Changing a minibinder against RuvC

The target is the bacterial crossover junction endodeoxyribonuclease RuvC.

Target sequence: MKVLGVDPSCRSTGYGIVEQGEGGKLRALEFGAIPVSRKHSLAQTLSIVHSRITSLISEFLPDVVSMEAVFYAQNVRSAFKLGAVRGVVMLAAESSGVPVVEHSATEIKLAVTGFGRASKESVQKMVKIALALSETPHPDDASDALAAAICHLNTEKLRAQVKASYEAQSAGRG

Starting binder: MSKREKMIEKFEKEGPSPELAEELLRLAKESDDDEDLSVYYVLAQQMGDIEAVFELRKEIERRESR

Predicted starting complex, target first:
């Protein structure tokens, strides 16, 4: 399974592609950020994000796009821009035939660190460890995008294992 | 080298095993460092050892409730 994590923000959009490899180990295929320039209009920014996400999907062929669910924003202007960027990411994924899934901040923290109240710093450290990276990914948006991808991979792997265990126990009750 | 660093290296070299999962759980119960628990939780998930994952989740929940 290959997951493209995306972490949109008003200044940049983080991305990270994570694959489950041999022995259950996770590896990052590519990660980084798509900078959102203050010199560009919103429409130009959306075009840049759409183009880059579409290219990533075409190159890496992820099975799913994973994003952090947005609960609410602190600022109306920021909420509008963030919503537009998120909408473009979802459009790029849907237009490419790739489903989008969302996970809450608490779900991501729990899946990546085991602690639902983990700090962002703790999440970033566990991303580095989980992917066997030499450095914490930069910018922070890249680490957060990778965390969203890891969250989906770990959640789906655990669900499949729990289901298989339950069905085997029920079928072979002895 | 710390116990958690040794465990990370061991997982990278050997991959998942029931013996490694049992060692990981023992180290988790001995440690007072929540960061150790997060590391062991990450490794248990990558091993796909659902019993280890649930045991670690129980230990983490116990600590969060203090």
């Amino acid at each position: 399974m290959k997951v493209l994590g995306v972490d949109p923000s008003c200044r940049s959009t983080g991305y990270g592609i994570v694959e489950q490899g041999e022995g259950g180990k996770l590896r990052a295929l590519e990660f980084g950020a798509i900078p959102v320039s203050r010199k560009h209009s919103l429409a130009q920014t959306l075009s840049i994000v759409h183009s880059r996400i579409t290219s990533l999907i075409s190159e890496f062929l992820p099975d799913v796009v994973s994003m952090e669910a947005v609960f609410y924003a602190q600022n109306v202007r920021s909420a509008f821009k963030l919503g537009a960027v998120r909408g473009v990411v979802m459009l790029a994924a849907e237009s490419s035939g790739v489903p989008v899934v969302e996970h809450s901040a608490t779900e991501i923290k729990l899946a990546v660190t085991g602690f639902g109240r983990a700090s962002k710093e703790s999440v970033q450290k566990m991303v580095k460890i989980a992917l066997a990276l030499s450095e914490t990914p930069h910018p922070d948006d890249a680490s957060d995008a990778l965390a969203a991808a890891i969250c989906h991979l770990n959640t789906e792997k655990l669900r499949a294992q729990v289901k298989a265990s339950y069905e085997a126990q029920s079928a072979g009750r002895g | 080298m710390s116990k958690r660093e040794k465990m990370i290296e061991k997982f990278e070299k050997e991959g998942p095993s029931p013996e490694l999962a049992e060692e990981l759980l023992r180290l988790a119960k001995e440690s007072d460092d929540d960061e150790d628990l997060s590391v062991y939780y990450v490794l248990a998930q990558q091993m796909g050892d659902i019993e280890a994952v649930f045991e670690l989740r129980k230990e983490i929940e116990r600590r969060e409730s203090r």

All structures and binding changes here are computed predictions, not experimental observations.

Q: Step 1 changes the binder's glycine 48 to asparagine and isoleucine 50 to phenylalanine. The glycine's backbone hydrogen-bonds to target Gln161, and the isoleucine rests against target Leu158 and Gln161. What happens?

A: Computed binding goes up, and this becomes the current lead. Asn48 hydrogen-bonds to target Lys157 and the Gly23 backbone, while Phe50 lies against target Lys157 and Gln161. The added polar group and the broad ring may both contribute.

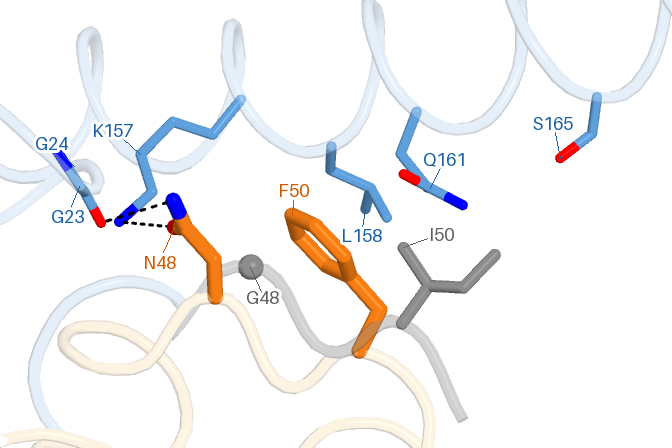
Isoleucine 50 to phenylalanine and glycine 48 to asparagine near target Gly23, Lys157 and Gln161, with old side chains gray, new ones orange and target residues blue. In every panel, a dashed line is a polar contact in that particular model; the discussion ignores those that don't recur across predictions.

Q: Step 2 takes serine 38 to alanine and phenylalanine 50 to lysine. The serine nestles against target Thr113 and Met126, hydrogen-bonding to the Thr113 backbone; the ring covers target Lys157 and Gln161. How does the pair fare?

A: The predicted effect is strongly negative. Ala38 fits the same spot but has no hydroxyl for the bond. Lys50 touches only target Gln161, and its charge may be unwelcome near target Lys157.

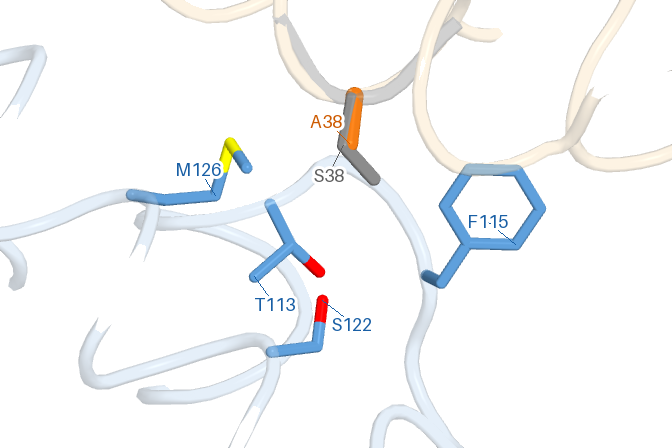
Serine 38 to alanine, with target Thr113, Phe115 and Met126.

Q: Glutamate 12 grazes target Lys25 and Ala132, and glutamate 35 forms a salt bridge with target Lys125. What if step 3 changes glutamate 12 to histidine and glutamate 35 to tyrosine?

A: The result is a poorer predicted binder. His12 meets target Ala132, and Tyr35 leans on target Lys125 and Met126, but these contacts probably do not repay the lost charge pairing.

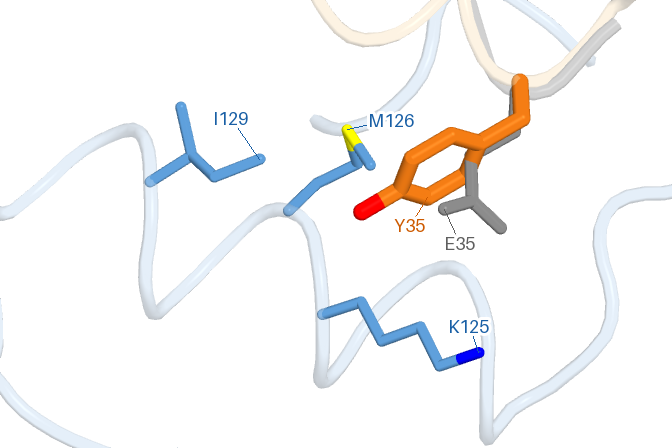
Glutamate 35 to tyrosine, with target Lys125 and Met126.

Q: Step 4 tries phenylalanine 50 to serine, beside target Lys157 and Gln161, and isoleucine 60 to tryptophan, where the binder touches target Gly114 and Phe115. What is the prediction?

A: Computed binding goes down sharply. Trp60 keeps the isoleucine's contacts and adds a hydrogen bond to the target's Gly114 backbone, while Ser50 reaches only target Gln161. Losing the ring is a plausible cause, though the bulky tryptophan may share the blame.

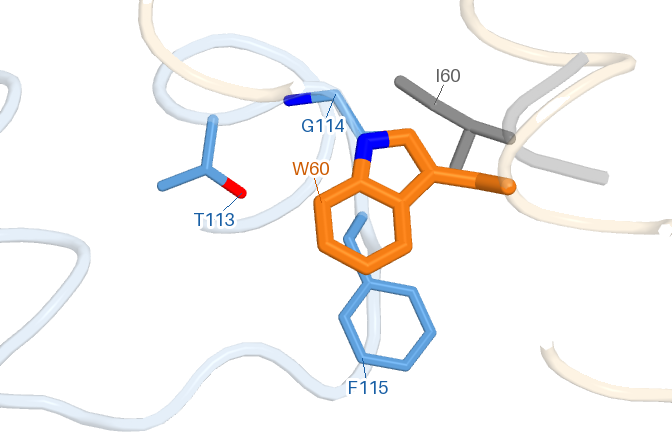
Isoleucine 60 to tryptophan, with target Gly114 and Phe115.

Q: In step 5, serine 38 to valine accompanies asparagine 48 to phenylalanine. The serine hydrogen-bonds to the target's Thr113 backbone, the asparagine to its Gly23 backbone and Lys157. What follows?

A: The pair is predicted to be very harmful, and the binder cannot be placed reliably, so its new contacts are unknown. Neither new side chain can make those hydrogen bonds, and branched valine may crowd the serine's site.

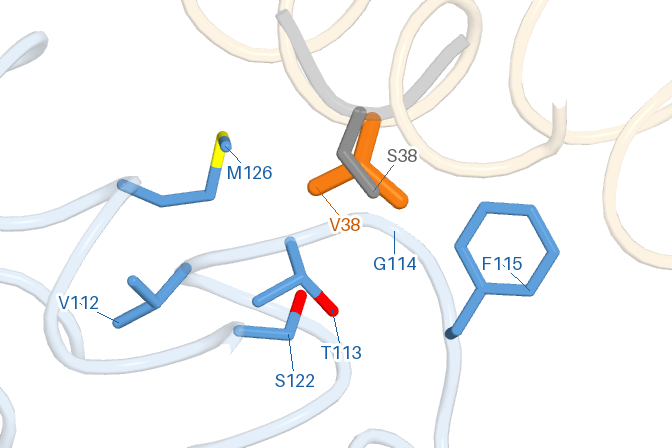
Serine 38 to valine, laid onto the earlier design's pose, with target Thr113 and Met126.

Q: Step 6 changes tyrosine 41 to alanine and isoleucine 60 to leucine. The tyrosine lies along target Thr113 and Gly114, the isoleucine along target Gly114 and Phe115. How does binding respond?

A: The predicted effect is heavily negative, with no trustworthy arrangement of the complex. Removing a whole aromatic ring seems a likelier cause than exchanging similar hydrophobic residues, but the changes are not tested separately.

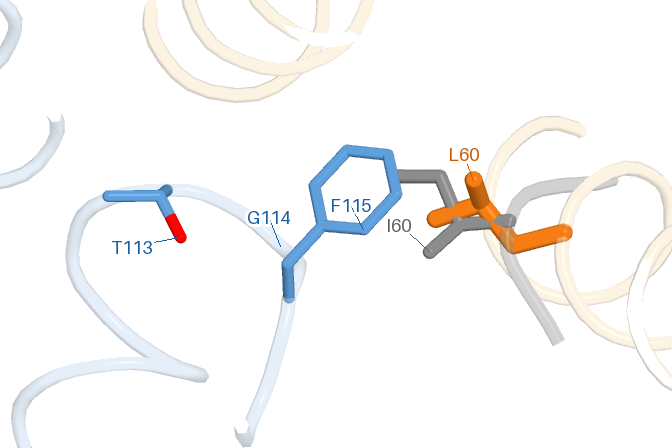
Isoleucine 60 to leucine, laid onto the earlier design's pose, with target Gly114 and Phe115.

Q: What about step 7, glutamate 12 to proline and aspartate 34 to methionine? The glutamate only brushes target Lys25 and Ala132, and the aspartate sits against target Phe115.

A: Computed binding goes down. Met34 still meets target Phe115, while Pro12 makes no lasting contact. Proline may disturb the binder's first helix, since it lacks the backbone NH that helices use for hydrogen bonding.

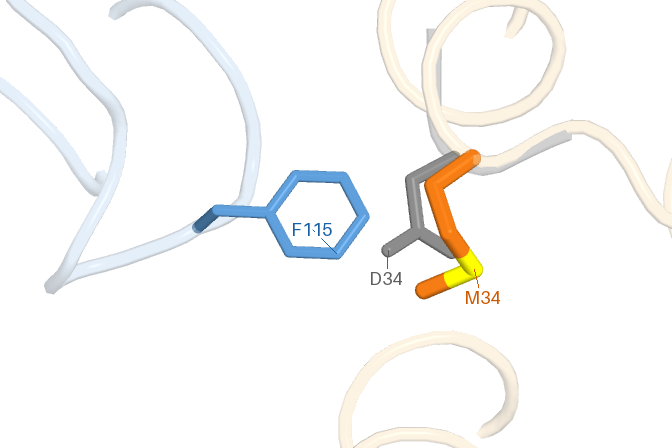
Aspartate 34 to methionine, with target Phe115.

Q: Step 8 pairs phenylalanine 50 to isoleucine with glutamate 64 to histidine. The ring touches target Lys157 and Gln161; the glutamate touches target Phe115 and hydrogen-bonds through its backbone to target Arg117. What results?

A: This is a poorer predicted binder. Ile50 returns to target Leu158 and Gln161, and binder Asn48 loses its bond to target Lys157. His64 keeps only the contact with target Phe115. The ring may help hold that lysine in place for the asparagine.

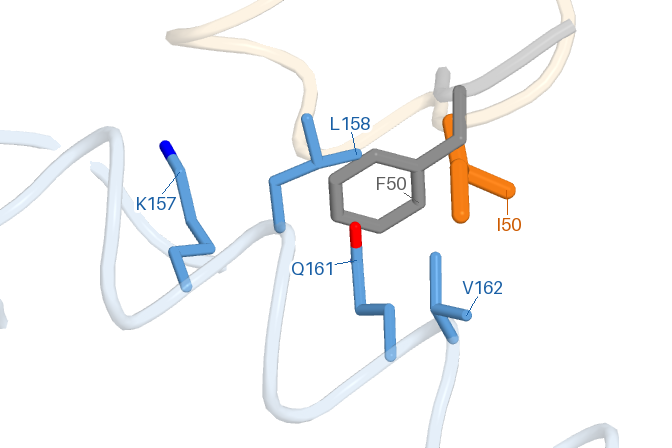
Phenylalanine 50 to isoleucine, with target Lys157, Leu158 and Gln161.

Q: Binder Ile8 rests on target Ile129, and binder Val39 on target Met126. What comes of step 9, isoleucine 8 to leucine and valine 39 to arginine?

A: A large drop in computed binding. Leu8 loses steady contact, Arg39 stretches across target Met126 and Ile129, and binder Gln46 lets go of target Leu26. A long, charged side chain probably suits this hydrophobic patch badly, especially with target Lys125 nearby.

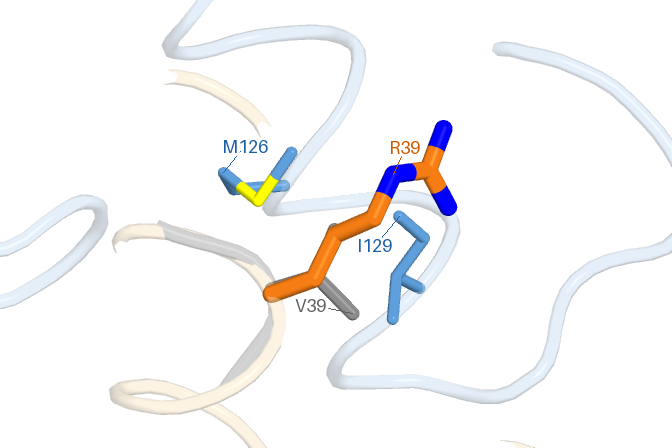
Valine 39 to arginine, with target Met126 and Ile129.

Q: Step 10 changes glutamate 12 to arginine and serine 38 to glycine. The glutamate is loosely near target Lys25 and Ala132, and the serine bonds to the target's Thr113 backbone. What is the effect?

A: The combination is predicted to be very harmful. Arg12 gains a hydrogen bond to the target's Ile129 backbone, but Gly38 hardly reaches target Thr113, Phe115 or Met126. Glycine gives up the hydroxyl and tends to loosen helices, which may explain the loss.

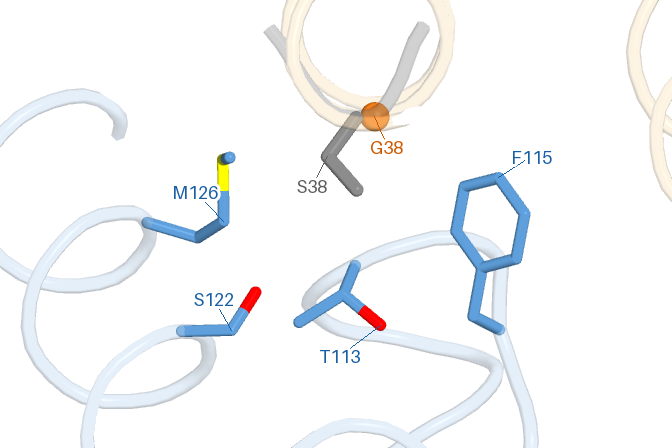
Serine 38 to glycine, with target Thr113, Phe115 and Met126.

Q: Step 11 takes phenylalanine 11 to tyrosine and glutamine 45 to methionine. The phenylalanine has no steady target contact; the glutamine hydrogen-bonds to target Asn154 and the Ala111 backbone, and through its own backbone to target Lys157. How does this compare?

A: The predicted effect is positive, and both changes enter the current lead. Met45 keeps the backbone bond and settles against target Asn154, Lys157 and Leu158, while Tyr11 just skims target Lys25. Hydrophobic contact with this target helix may be worth more than the glutamine's side-chain bonds, although Tyr11 could also contribute.

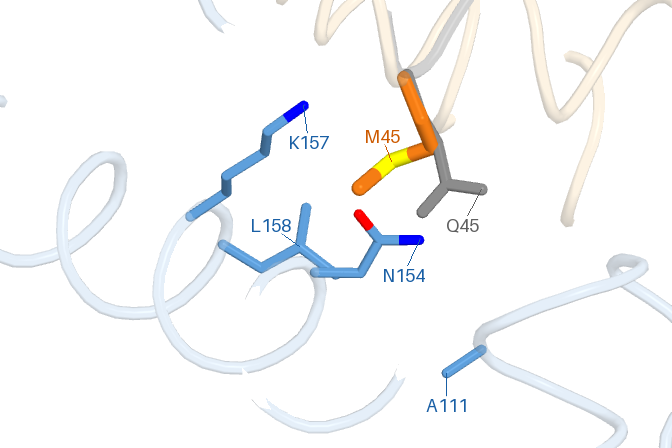
Glutamine 45 to methionine, with target Ala111, Asn154, Lys157 and Leu158.

Q: In step 12, leucine 37 to alanine comes with glutamine 46 to arginine. The leucine touches target Phe115, and the glutamine hydrogen-bonds to the backbones of target Leu26 and Ala130. Where does that leave binding?

A: The pair is predicted to be harmless but brings no clear gain, so the current lead stays. Ala37 still touches target Phe115, and Arg46 bonds to the target's Ile129 backbone instead. One backbone partner may substitute for others here.

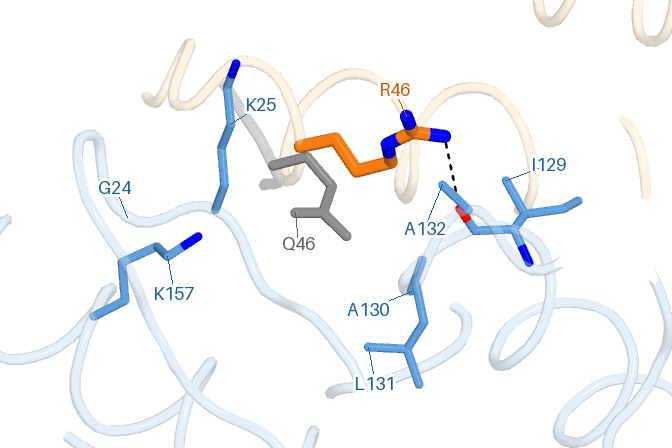
Glutamine 46 to arginine, with target Lys25, Ile129 and Ala130.

Q: Step 13 tries valine 39 to threonine and tyrosine 41 to lysine. The valine contacts target Met126; the tyrosine covers target Thr113 and Gly114 and hydrogen-bonds to the Ala111 backbone. What happens?

A: The design is a much poorer predicted binder, and it shifts on the target. Thr39 now bonds to the target's Thr113 backbone, Lys41 finds no stable partner, and binder Glu35 loses its salt bridge. Together with step 6, this suggests that the tyrosine helps fix the binder's position.

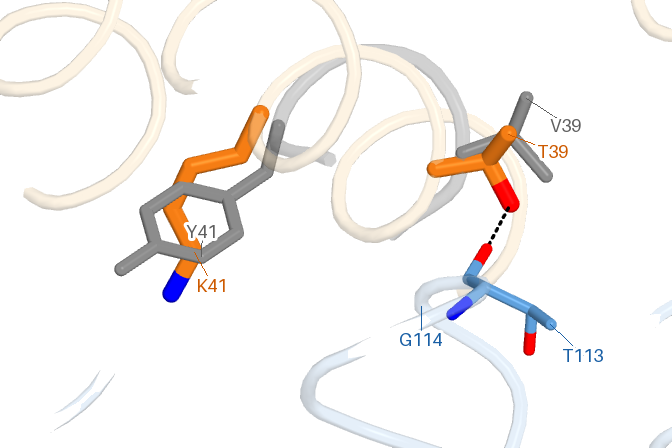
Tyrosine 41 to lysine and valine 39 to threonine, with the old binder laid onto the new pose beside target Thr113 and Gly114.

Q: Step 14 changes serine 38 to arginine and phenylalanine 50 to glutamate. The serine sits against target Thr113 and Met126, the ring against target Lys157, Leu158 and Gln161. What is predicted?

A: Computed binding goes far down, and no dependable placement emerges. Arginine is probably too large for the serine's niche, and glutamate offers little of the ring's nonpolar surface.

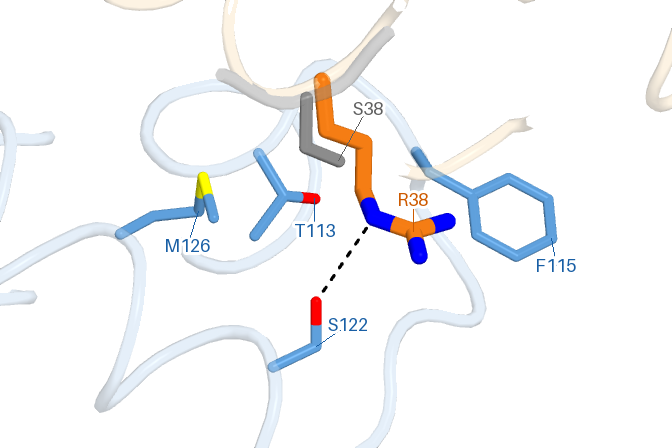
Serine 38 to arginine, with target Thr113, Phe115 and Met126.

Q: How about step 15, glutamate 35 to asparagine and phenylalanine 50 to tyrosine? The glutamate pairs with target Lys125, and the ring spans target Lys157, Leu158 and Gln161.

A: The predicted effect is negative. Asn35 only grazes target Ser122, Lys125 and Met126, and Tyr50 keeps target Leu158 and Gln161 but not Lys157. As in step 3, the missing salt bridge is a likely factor, though the ring's new hydroxyl may also cost something.

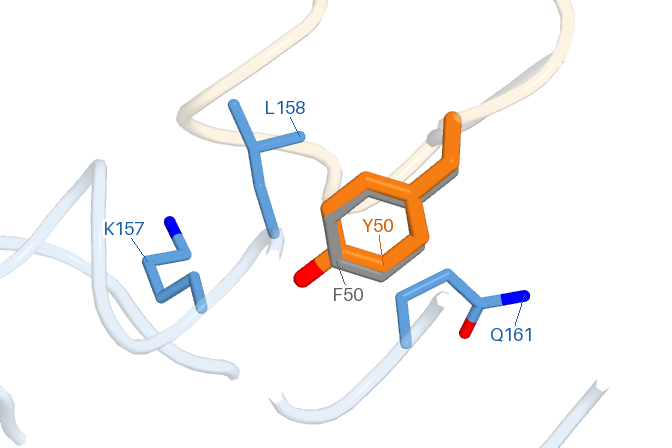
Phenylalanine 50 to tyrosine, with target Lys157, Leu158 and Gln161.

Q: Binder Val53 lightly touches target Leu158, and binder Arg57 lightly touches target Leu110 and Leu158. What does step 16, valine 53 to methionine and arginine 57 to lysine, do?

A: It is predicted to be harmful. Met53 makes firmer contact with target Leu158, while Lys57 has no regular partner. These contacts do not readily explain the decline.

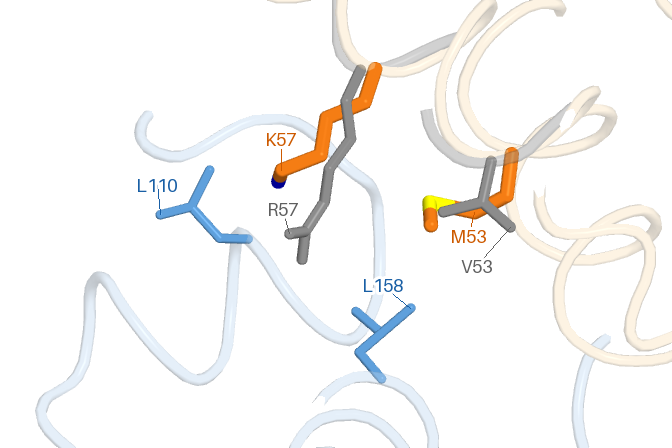
Valine 53 to methionine and arginine 57 to lysine, with target Leu110 and Leu158.

Q: Step 17 combines glutamine 46 to asparagine with glutamate 64 to lysine. The glutamine bonds to the backbones of target Leu26 and Ala130; the glutamate touches target Phe115 and bonds to the Gly116 and Arg117 backbones. What is the outcome?

A: Computed binding is about unchanged, and the current lead stands. Asn46 keeps the bond to target Ala130 and adds a backbone-to-backbone bond with target Lys25. Lys64 drifts out of contact, suggesting that the glutamate's bonds are dispensable or are compensated elsewhere.

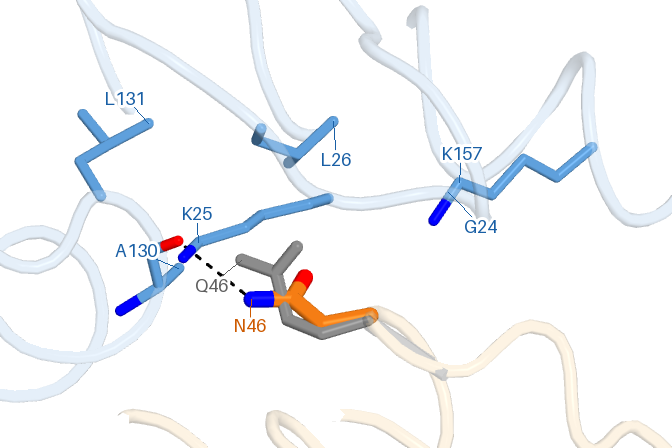
Glutamine 46 to asparagine, with target Lys25, Leu26 and Ala130.

Q: Step 18 changes methionine 45 to serine and asparagine 48 to threonine. The methionine lies against target Asn154, Lys157 and Leu158, and the asparagine hydrogen-bonds to that lysine. How do they fare?

A: The predicted effect is strongly negative. Ser45 retains only its backbone bond to target Lys157, and Thr48 merely brushes target Gly23 and Gly24. Both side chains are probably too short to engage the target helix.

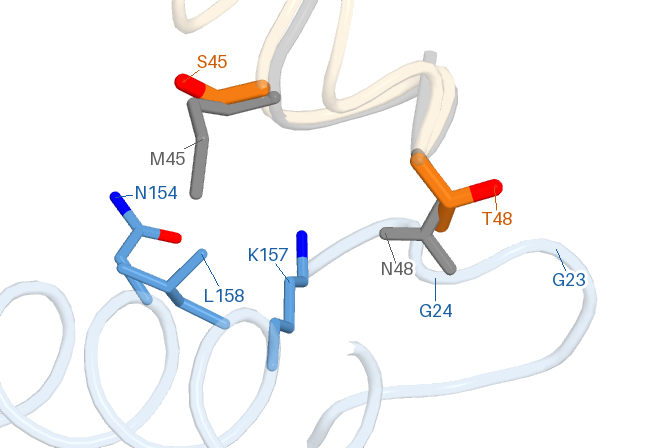
Methionine 45 to serine and asparagine 48 to threonine, with target Gly23, Asn154, Lys157 and Leu158.

The best design is the one from step 11, a far better predicted binder than the start, with a confidently modelled interface. It carries Asn48 and Phe50 from step 1, plus Tyr11 and Met45.

Final binder: MSKREKMIEKYEKEGPSPELAEELLRLAKESDDDEDLSVYYVLAMQMNDFEAVFELRKEIERRESR

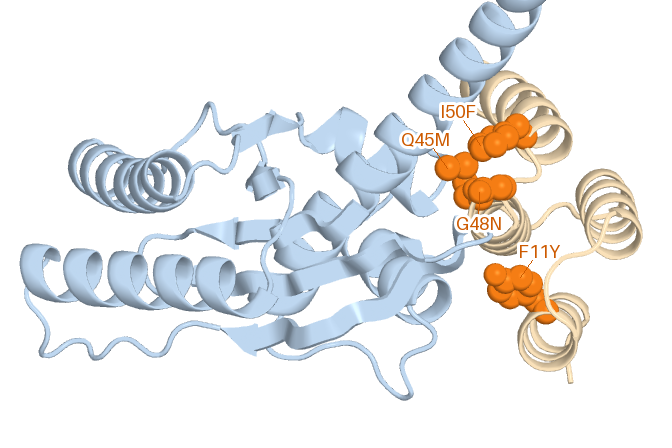
The final complex, with the target pale blue, the binder pale orange and side chains that differ from the start as orange spheres.

What does this target want from a binder? Because the changes come in pairs, preferences at single positions are inferences. The predictions favor an interface centered on the binder's third helix: a small hydroxyl at Ser38 for the target's Thr113 backbone, an aromatic Tyr41 along target Thr113 and Gly114, and an acidic Glu35 facing target Lys125. Compact hydrophobic residues, binder Ile8, Val39 and Val42, cover the target's patch of Met126, Ile129 and Ala130.

Against the target helix bearing Lys157, Leu158 and Gln161, the predictions favor a long hydrophobic Met45, a hydrogen-bonding Asn48 and a nonpolar Phe50 ring. Binder position 46 accepts several polar side chains that reach the target's backbone, and positions 37 and 64 appear tolerant. The predictions disfavor replacing Ser38 or Tyr41, removing the charge at 35, putting arginine at 39, shortening 45 and 48, and placing small or charged residues at 50.